# Fitting a minibinder to a PqqD family protein

How does a small protein grip a surface that is part exposed strand, part greasy sheet and part pocket between helices? The strand offers backbone hydrogen bonds, while the sheet and pocket offer hydrophobic contact among polar neighbours. This is the problem posed by a PqqD family protein from Dyadobacter sediminis.

Target sequence: MTTYSLKKQDLVHSTFGETSLWMIKENGHIVELNESAQFIIDLLSQQNQTADSILAAVCAEYDVAASECQSDVTQTIDDLVMAGLLDVC

Starting binder, 93 residues: NEFIILFKNDGPFGITEYTLGFREIIRKIRERNLGITKEEIRKVVEEVIDENRDKFAELYKHLKPSERKKKIEKLIKLLVDLVLKYLKEEAEN

The two are predicted to dock like this:
């Protein structure tokens, strides 16, 4: 039911190796993401997502059970919203 | 706005937030009427990181010196590219 969207118009990013750096234009904050956090952002760059669709994609990509990563995925989504990369729809 | 570093857990989704460095970098570039070149931007980025060396020492306190140096160099490169992208976008709009 809850859908998340990437705030593309408020962001600039750069990538080096497996990490990325994102700047939020509204407040000037910079967020550094590792490869796994960037994977979640890549999903959202393609289309809006629910927490369940993000979890399913993470489980498929990293070959882990949902019960093993659900809390980490949920926390990461919340952190990305709080940091200003994602909107809640 | 102070330079604030937020930790994420060391789990699979590493996120680190920096709240002041970008605006400070842009301010210095504009005050000095610097051009949009990697070399000029890098000098400012290195200056801002050095001005906040105690915060980076705390952030990377668990790393060996060689690992800390690599992380700071990666951050510099990422910041330089980010600043360049931002300034070019701003100039085009």
């Amino acid at each position: 039911m809850t859908t998340y969207s990437l705030k593309k118009q408020d962001l600039v990013h750069s990538t080096f190796g497996e990490t990325s750096l994102w700047m939020i234009k509204e407040n000037g904050h910079i967020v550094e993401l590792n490869e796994s956090a960037q994977f979640i952002i890549d999903l959202l760059s393609q289309q809006n997502q629910t927490a369940d669709s993000i979890l399913a994609a993470v489980c498929a990509e990293y070959d882990v059970a949902a019960s093993e990563c659900q809390s980490d995925v949920t926390q990461t989504i919340d952190d990305l919203v709080m940091a200003g990369l994602l909107d809640v729809c | 706005n102070e330079f604030i570093i937020l930790f994420k857990n060391d789990g699979p989704f590493g996120i680190t937030e920096y709240t002041l460095g970008f605006r400070e970098i842009i301010r210095k570039i504009r005050e000095r009427n610097l051009g949009i070149t990697k070399e000029e931007i890098r000098k400012v980025v290195e200056e801002v990181i050095d001005e906040n060396r105690d915060k980076f020492a705390e952030l990377y306190k668990h790393l060996k010196p060689s690992e800390r140096k690599k992380k700071i160099e990666k951050l510099i490169k990422l910041l330089v590219d980010l600043v360049l992208k931002y300034l070019k976008e701003e100039a085009e709009n």

The binder's second strand pairs with target I30 and E32, its loop residue F13 sits among the target's helices, and its third helix lies across target F16, L21 and M23. All structures and outcomes here are computed predictions, not laboratory measurements. Each variant is made from, and compared with, the best design so far, called the parent sequence.

## L79Y

Is L79Y predicted to enhance affinity, harm it or be neutral? Neutral. In the binder's third helix, L79 touches target L21. Tyrosine also reaches target I30, but the wider contact brings no clear gain, and leucine stays.

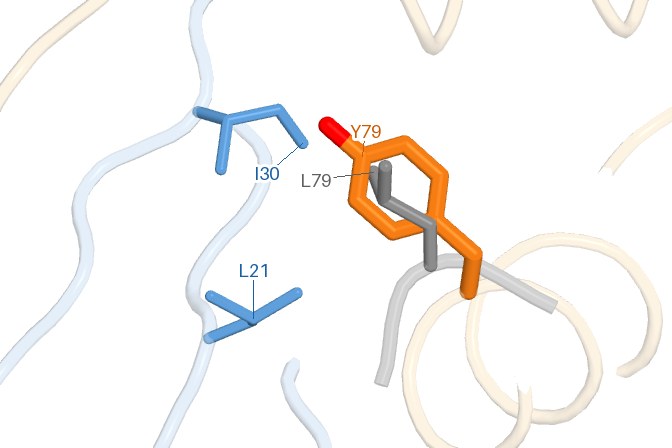
L79Y beside target L21 and I30, with the old side chain gray, the new one orange and target residues blue. These views use one predicted model apiece and draw its polar contacts as dashes; the text goes by what most predictions agree on, which may be fewer bonds.

## N9L

Does N9L deserve priority when choosing binders to make? Not particularly; predicted binding is about unchanged. Neither side chain makes steady target contact from this first-strand position, so the added hydrophobic surface apparently goes unused. N9 stays.

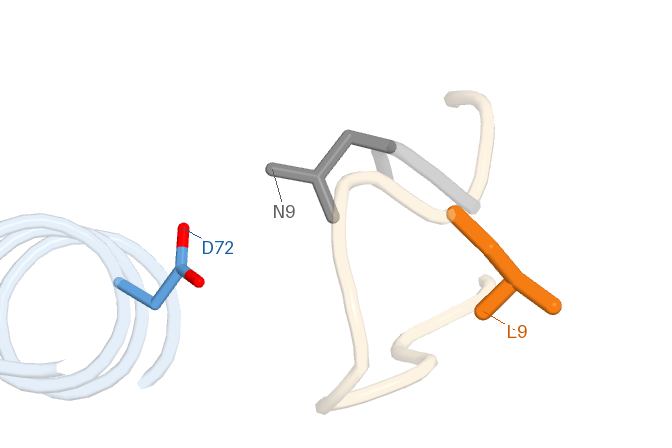
N9L, shown with target D72.

## L79W

Is L79W a weaker or stronger partner in the model? Weaker, it appears, so it is dropped. Like tyrosine, tryptophan keeps target L21 and adds I30. Those contacts don't explain the difference, though the larger ring may be harder to accommodate.

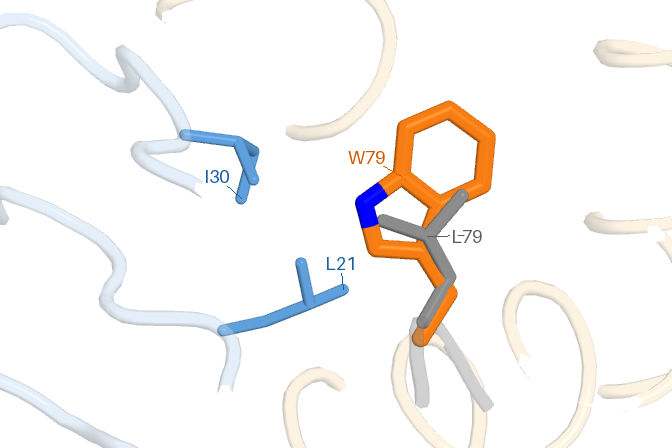
L79W with target L21 and I30.

## F13M and L78F

Does F13M with L78F retain, exceed or fall short of the parent sequence's predicted binding? It falls far short and is discarded. Binder F13 nestles among target S36, A37, I40, V58, D72, V73 and T76; methionine keeps only D72, and neighbouring binder G14 loses a backbone hydrogen bond to target N34. In the third helix, F78 keeps leucine's packing partners and adds target S20, but loses a hydrogen bond to S14. The vacated pocket is a plausible cause, although neither mutation is tested alone.

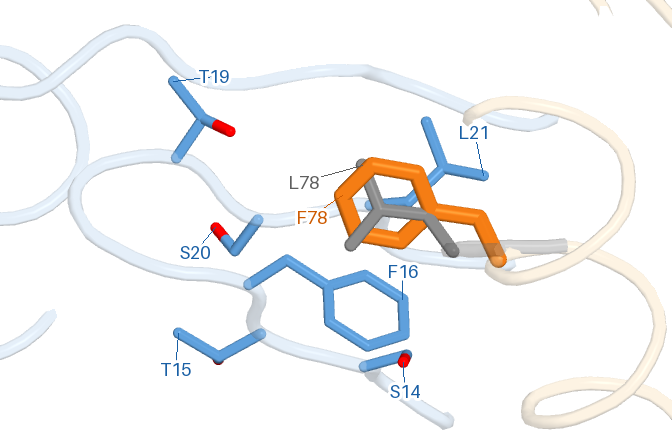
L78F among target S14, T15, F16, T19, S20 and L21.

## R23Q

Is R23Q expected to bind better, worse or the same? About the same. In the binder's first helix, R23 hydrogen-bonds to the backbone of target E26 and rests against N27. Glutamine only grazes that region, suggesting these contacts contribute little. R23 remains.

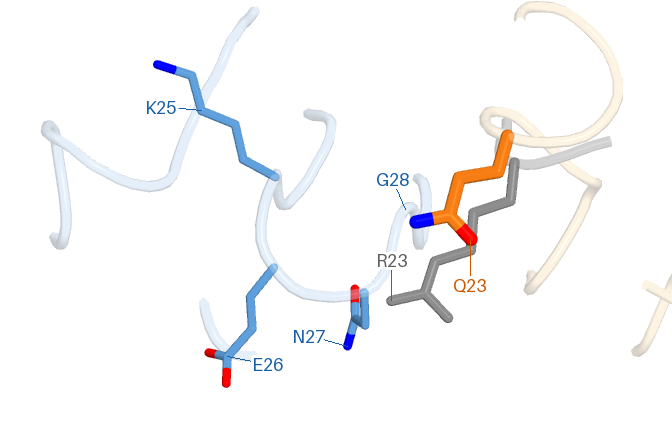
R23Q near target K25, E26, N27 and G28.

## E17L and L82Q

What is the predicted effect of E17L with L82Q on affinity? Strongly detrimental, and the pair is rejected. On the binder's second strand, L17 trades a hydrogen bond to target H29 for packing against it. In the third helix, L82 touches target V12, H13, L21, M23 and I30; glutamine loses H13 and I30 and bonds to the backbone of V12 and L21. An amide may suit that greasy patch poorly, but this variant cannot separate the mutations.

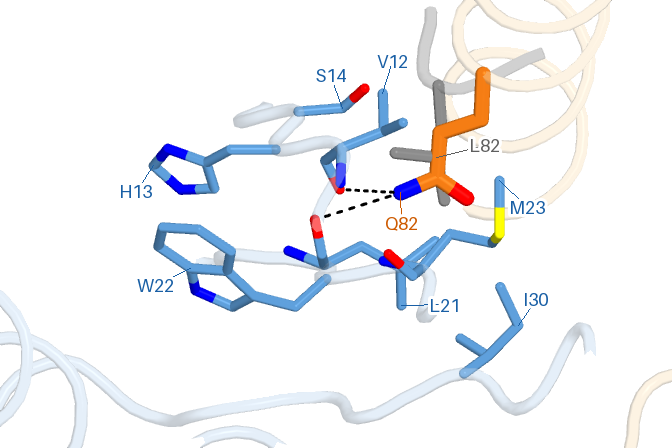
L82Q with target residues including V12, L21, M23 and I30.

## L75M and L78Q

Should L75M with L78Q move up the queue? There is no particular reason; modelled binding holds level. In the third helix, M75 nearly lets go of target L21. Q78 loses target T15 but still lies against S14, F16 and L21, and hydrogen-bonds to the S14 backbone. This stretch seems to tolerate some polarity, though both leucines stay.

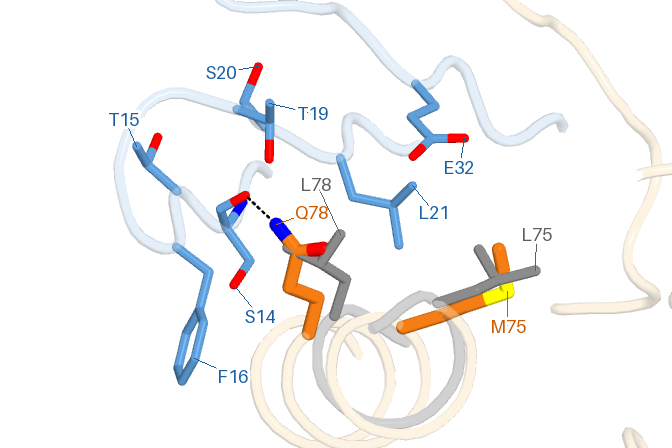
L78Q and L75M with target residues including S14, F16 and L21.

## E17D, R23W, L82K and Y86F

Do E17D, R23W, L82K and Y86F make a weaker or stronger partner? Far weaker, the prediction says, and none is kept. The original residues touch target H29, N27 and the patch around M23, but the variant cannot be placed reliably, so its contacts are unknown. Burying a charge at binder position 82 is one possible cost among several.

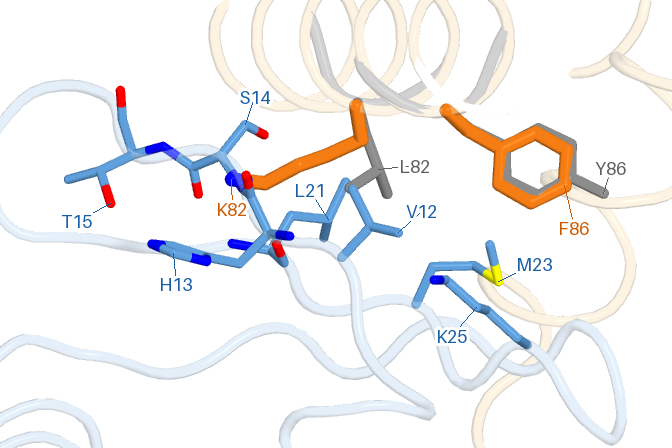
L82K and Y86F, laid onto the earlier design's pose, with target residues including V12, L21, M23 and K25.

## E17L

Does E17L alone match, exceed or fall short of the parent sequence's computed binding? It exceeds it and becomes the new parent sequence. Glutamate hydrogen-bonds to target H29 and touches V31 and A83, whereas leucine simply leans on H29. The gain may come from no longer having to strip water from a charged group. It also points to L82Q as the likely liability in the earlier pair.

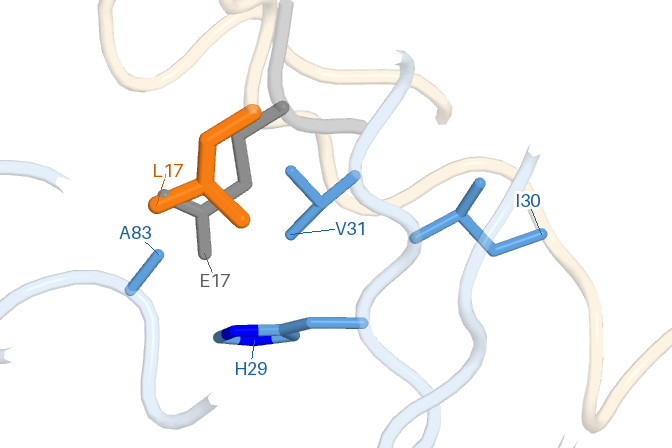
E17L with target H29, I30, V31 and A83.

## L20N and K74I

Is predicted binding better, worse or the same with L20N and K74I? Better, and both carry forward. Binder loop position 20 has no steady target contact either way. In the third helix, I74 gives up lysine's hydrogen bond to target T19 but still packs against F16 and T19. A branched hydrocarbon may suit that aromatic neighbour, though L20N could contribute through the binder's own fold.

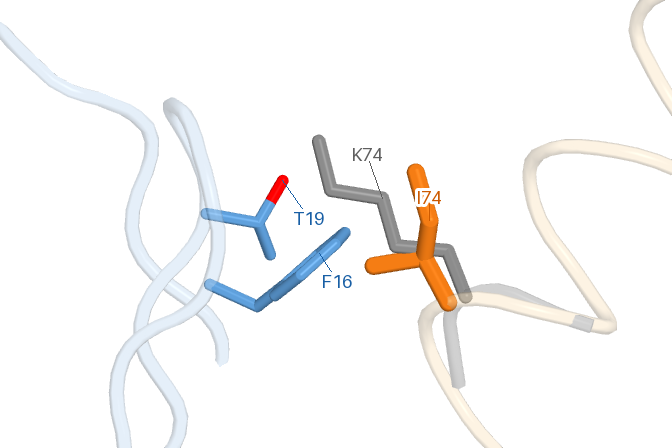
K74I beside target F16 and T19.

## K8L

Is K8L enhancing, neutral or detrimental for modelled affinity? Neutral. Neither lysine nor leucine steadily reaches the target from this spot on the first strand, and the parent sequence is unchanged.

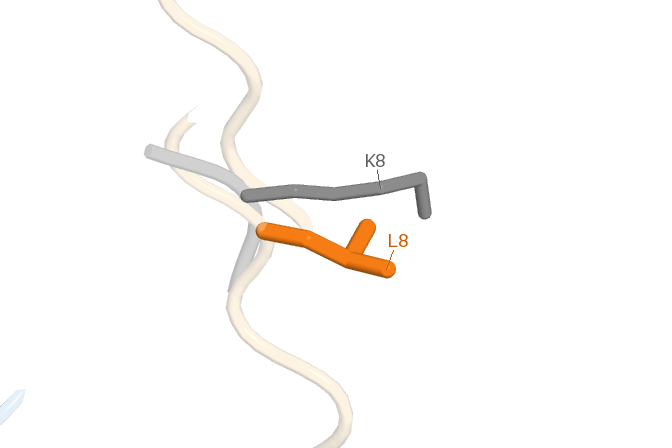
K8L, with no target residue close enough to draw.

## L6E, F7I, K8L and E92K

Is the combination of L6E, F7I, K8L and E92K worth prioritizing? Yes; predicted binding rises, and all four enter the parent sequence. On the first strand, I7 gives up phenylalanine's contacts with target D79, M82 and A83, while L8 now meets A83. Binder I15 also gains target D79. Binder positions 6 and 92, the latter in the third helix, make no steady contact before or after. Since K8L alone was neutral, the gain seems to need at least one companion, perhaps to resettle the strand.

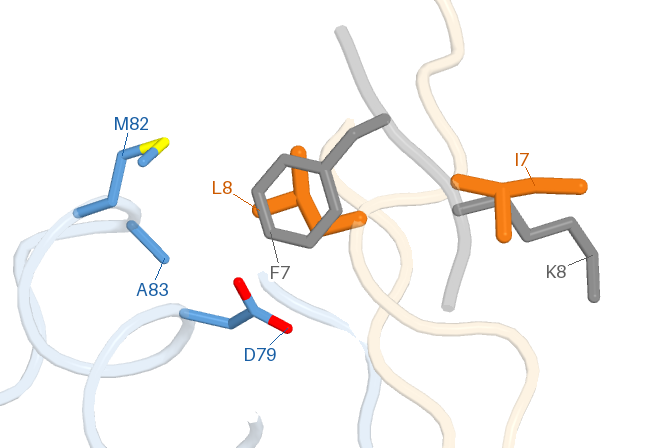
F7I and K8L with target D79, M82 and A83.

## G14H

Does G14H make a weaker or stronger partner in the model? Apparently neither. Histidine preserves this binder loop's backbone hydrogen bonds to target N34 and adds packing against it. The backbone seems to do the work here, and glycine stays.

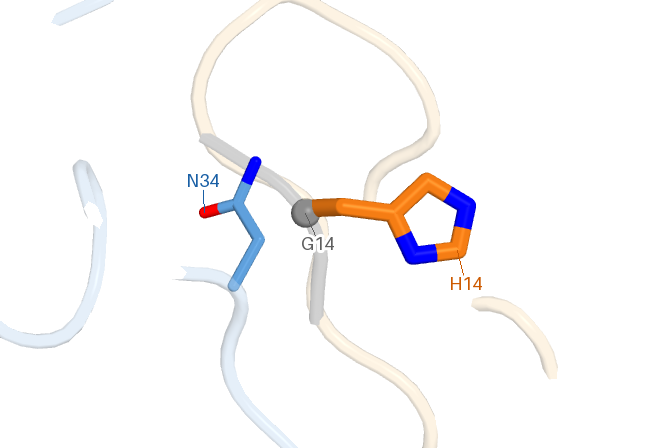
G14H next to target N34.

## K85E

Does K85E retain, exceed or fall short of the parent sequence's predicted binding? It retains it, but is not adopted. In the third helix, glutamate loses lysine's hydrogen bond to the backbone of target H13 while still touching V12. The positive charge appears dispensable.

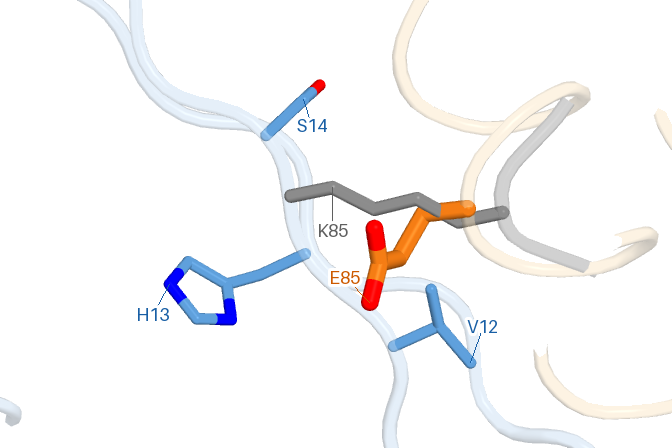
K85E with target V12, H13 and S14.

## F13Y

Is F13Y computed to bind better, worse or the same? The same, roughly. Tyrosine occupies the pocket between the target's helices and keeps all of phenylalanine's partners except V58. Either ring seems to serve, and F13 remains.

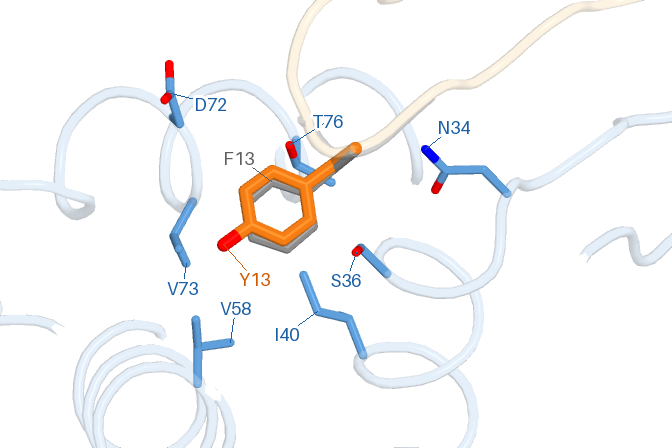
F13Y among target residues including S36, I40, V58, V73 and T76.

## N9D, K77S, L78Y and K85E

How do N9D, K77S, L78Y and K85E together affect predicted affinity? They are strongly detrimental and are left behind. Binder N9 now hydrogen-bonds to target D79; aspartate bonds to T76 instead and puts like charges close together. In the third helix, S77 loses target F16, as does binder I74. Y78 hydrogen-bonds to target T19 and the F16 backbone but leaves S14 and T15, and E85 again loses target H13. K85E alone was neutral, so charge repulsion and poorer coverage of F16 are plausible causes, though neither is isolated.

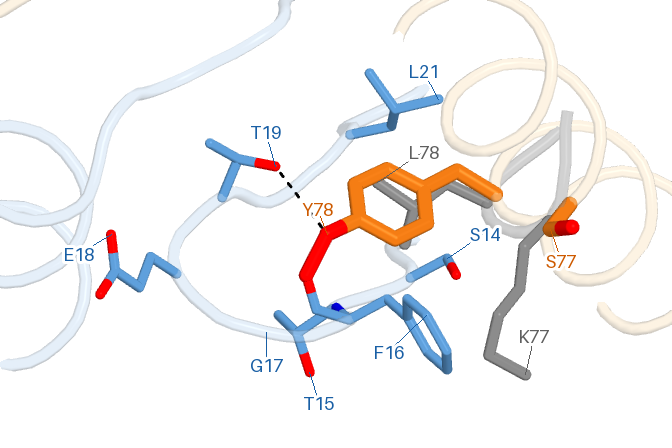
L78Y and K77S with target residues including S14, F16, T19 and L21.

## The resulting design

The best design carries L6E, F7I, K8L, E17L, L20N, K74I and E92K. It is predicted to bind far better than the start, with a confidently modelled interface.

Final sequence: NEFIIEILNDGPFGITLYTNGFREIIRKIRERNLGITKEEIRKVVEEVIDENRDKFAELYKHLKPSERKKKIEILIKLLVDLVLKYLKEEAKN

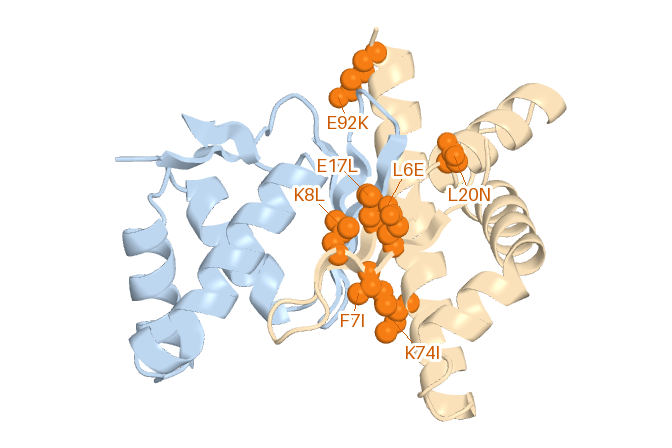
The final complex, with the target pale blue, the binder pale orange and side chains that differ from the start as orange spheres.

## What this target wants

The predictions favor a binder whose G14, T16 and Y18 pair through their backbones with target N34, E32 and I30. Beside this strand, they favor an aromatic ring at binder position 13, either phenylalanine or tyrosine, in the helical pocket. Leucine is preferred to glutamate at binder position 17, against target H29, the only gain traced to a single mutation.

Across the sheet, the favored design places binder L82 on target V12, L21 and M23, and gathers binder I74, K77 and L78 around target F16. Near the target's D79 and A83, it uses a neutral N9 and a hydrophobic L8. Binder positions 14, 23 and 85 tolerate the single mutations tried.

The predictions argue against tryptophan at binder position 79. With less certainty, because these mutations came in groups, they also discourage polar or charged residues at 82, methionine at 13, aromatic rings at 78, and an acid at 9 facing target D79.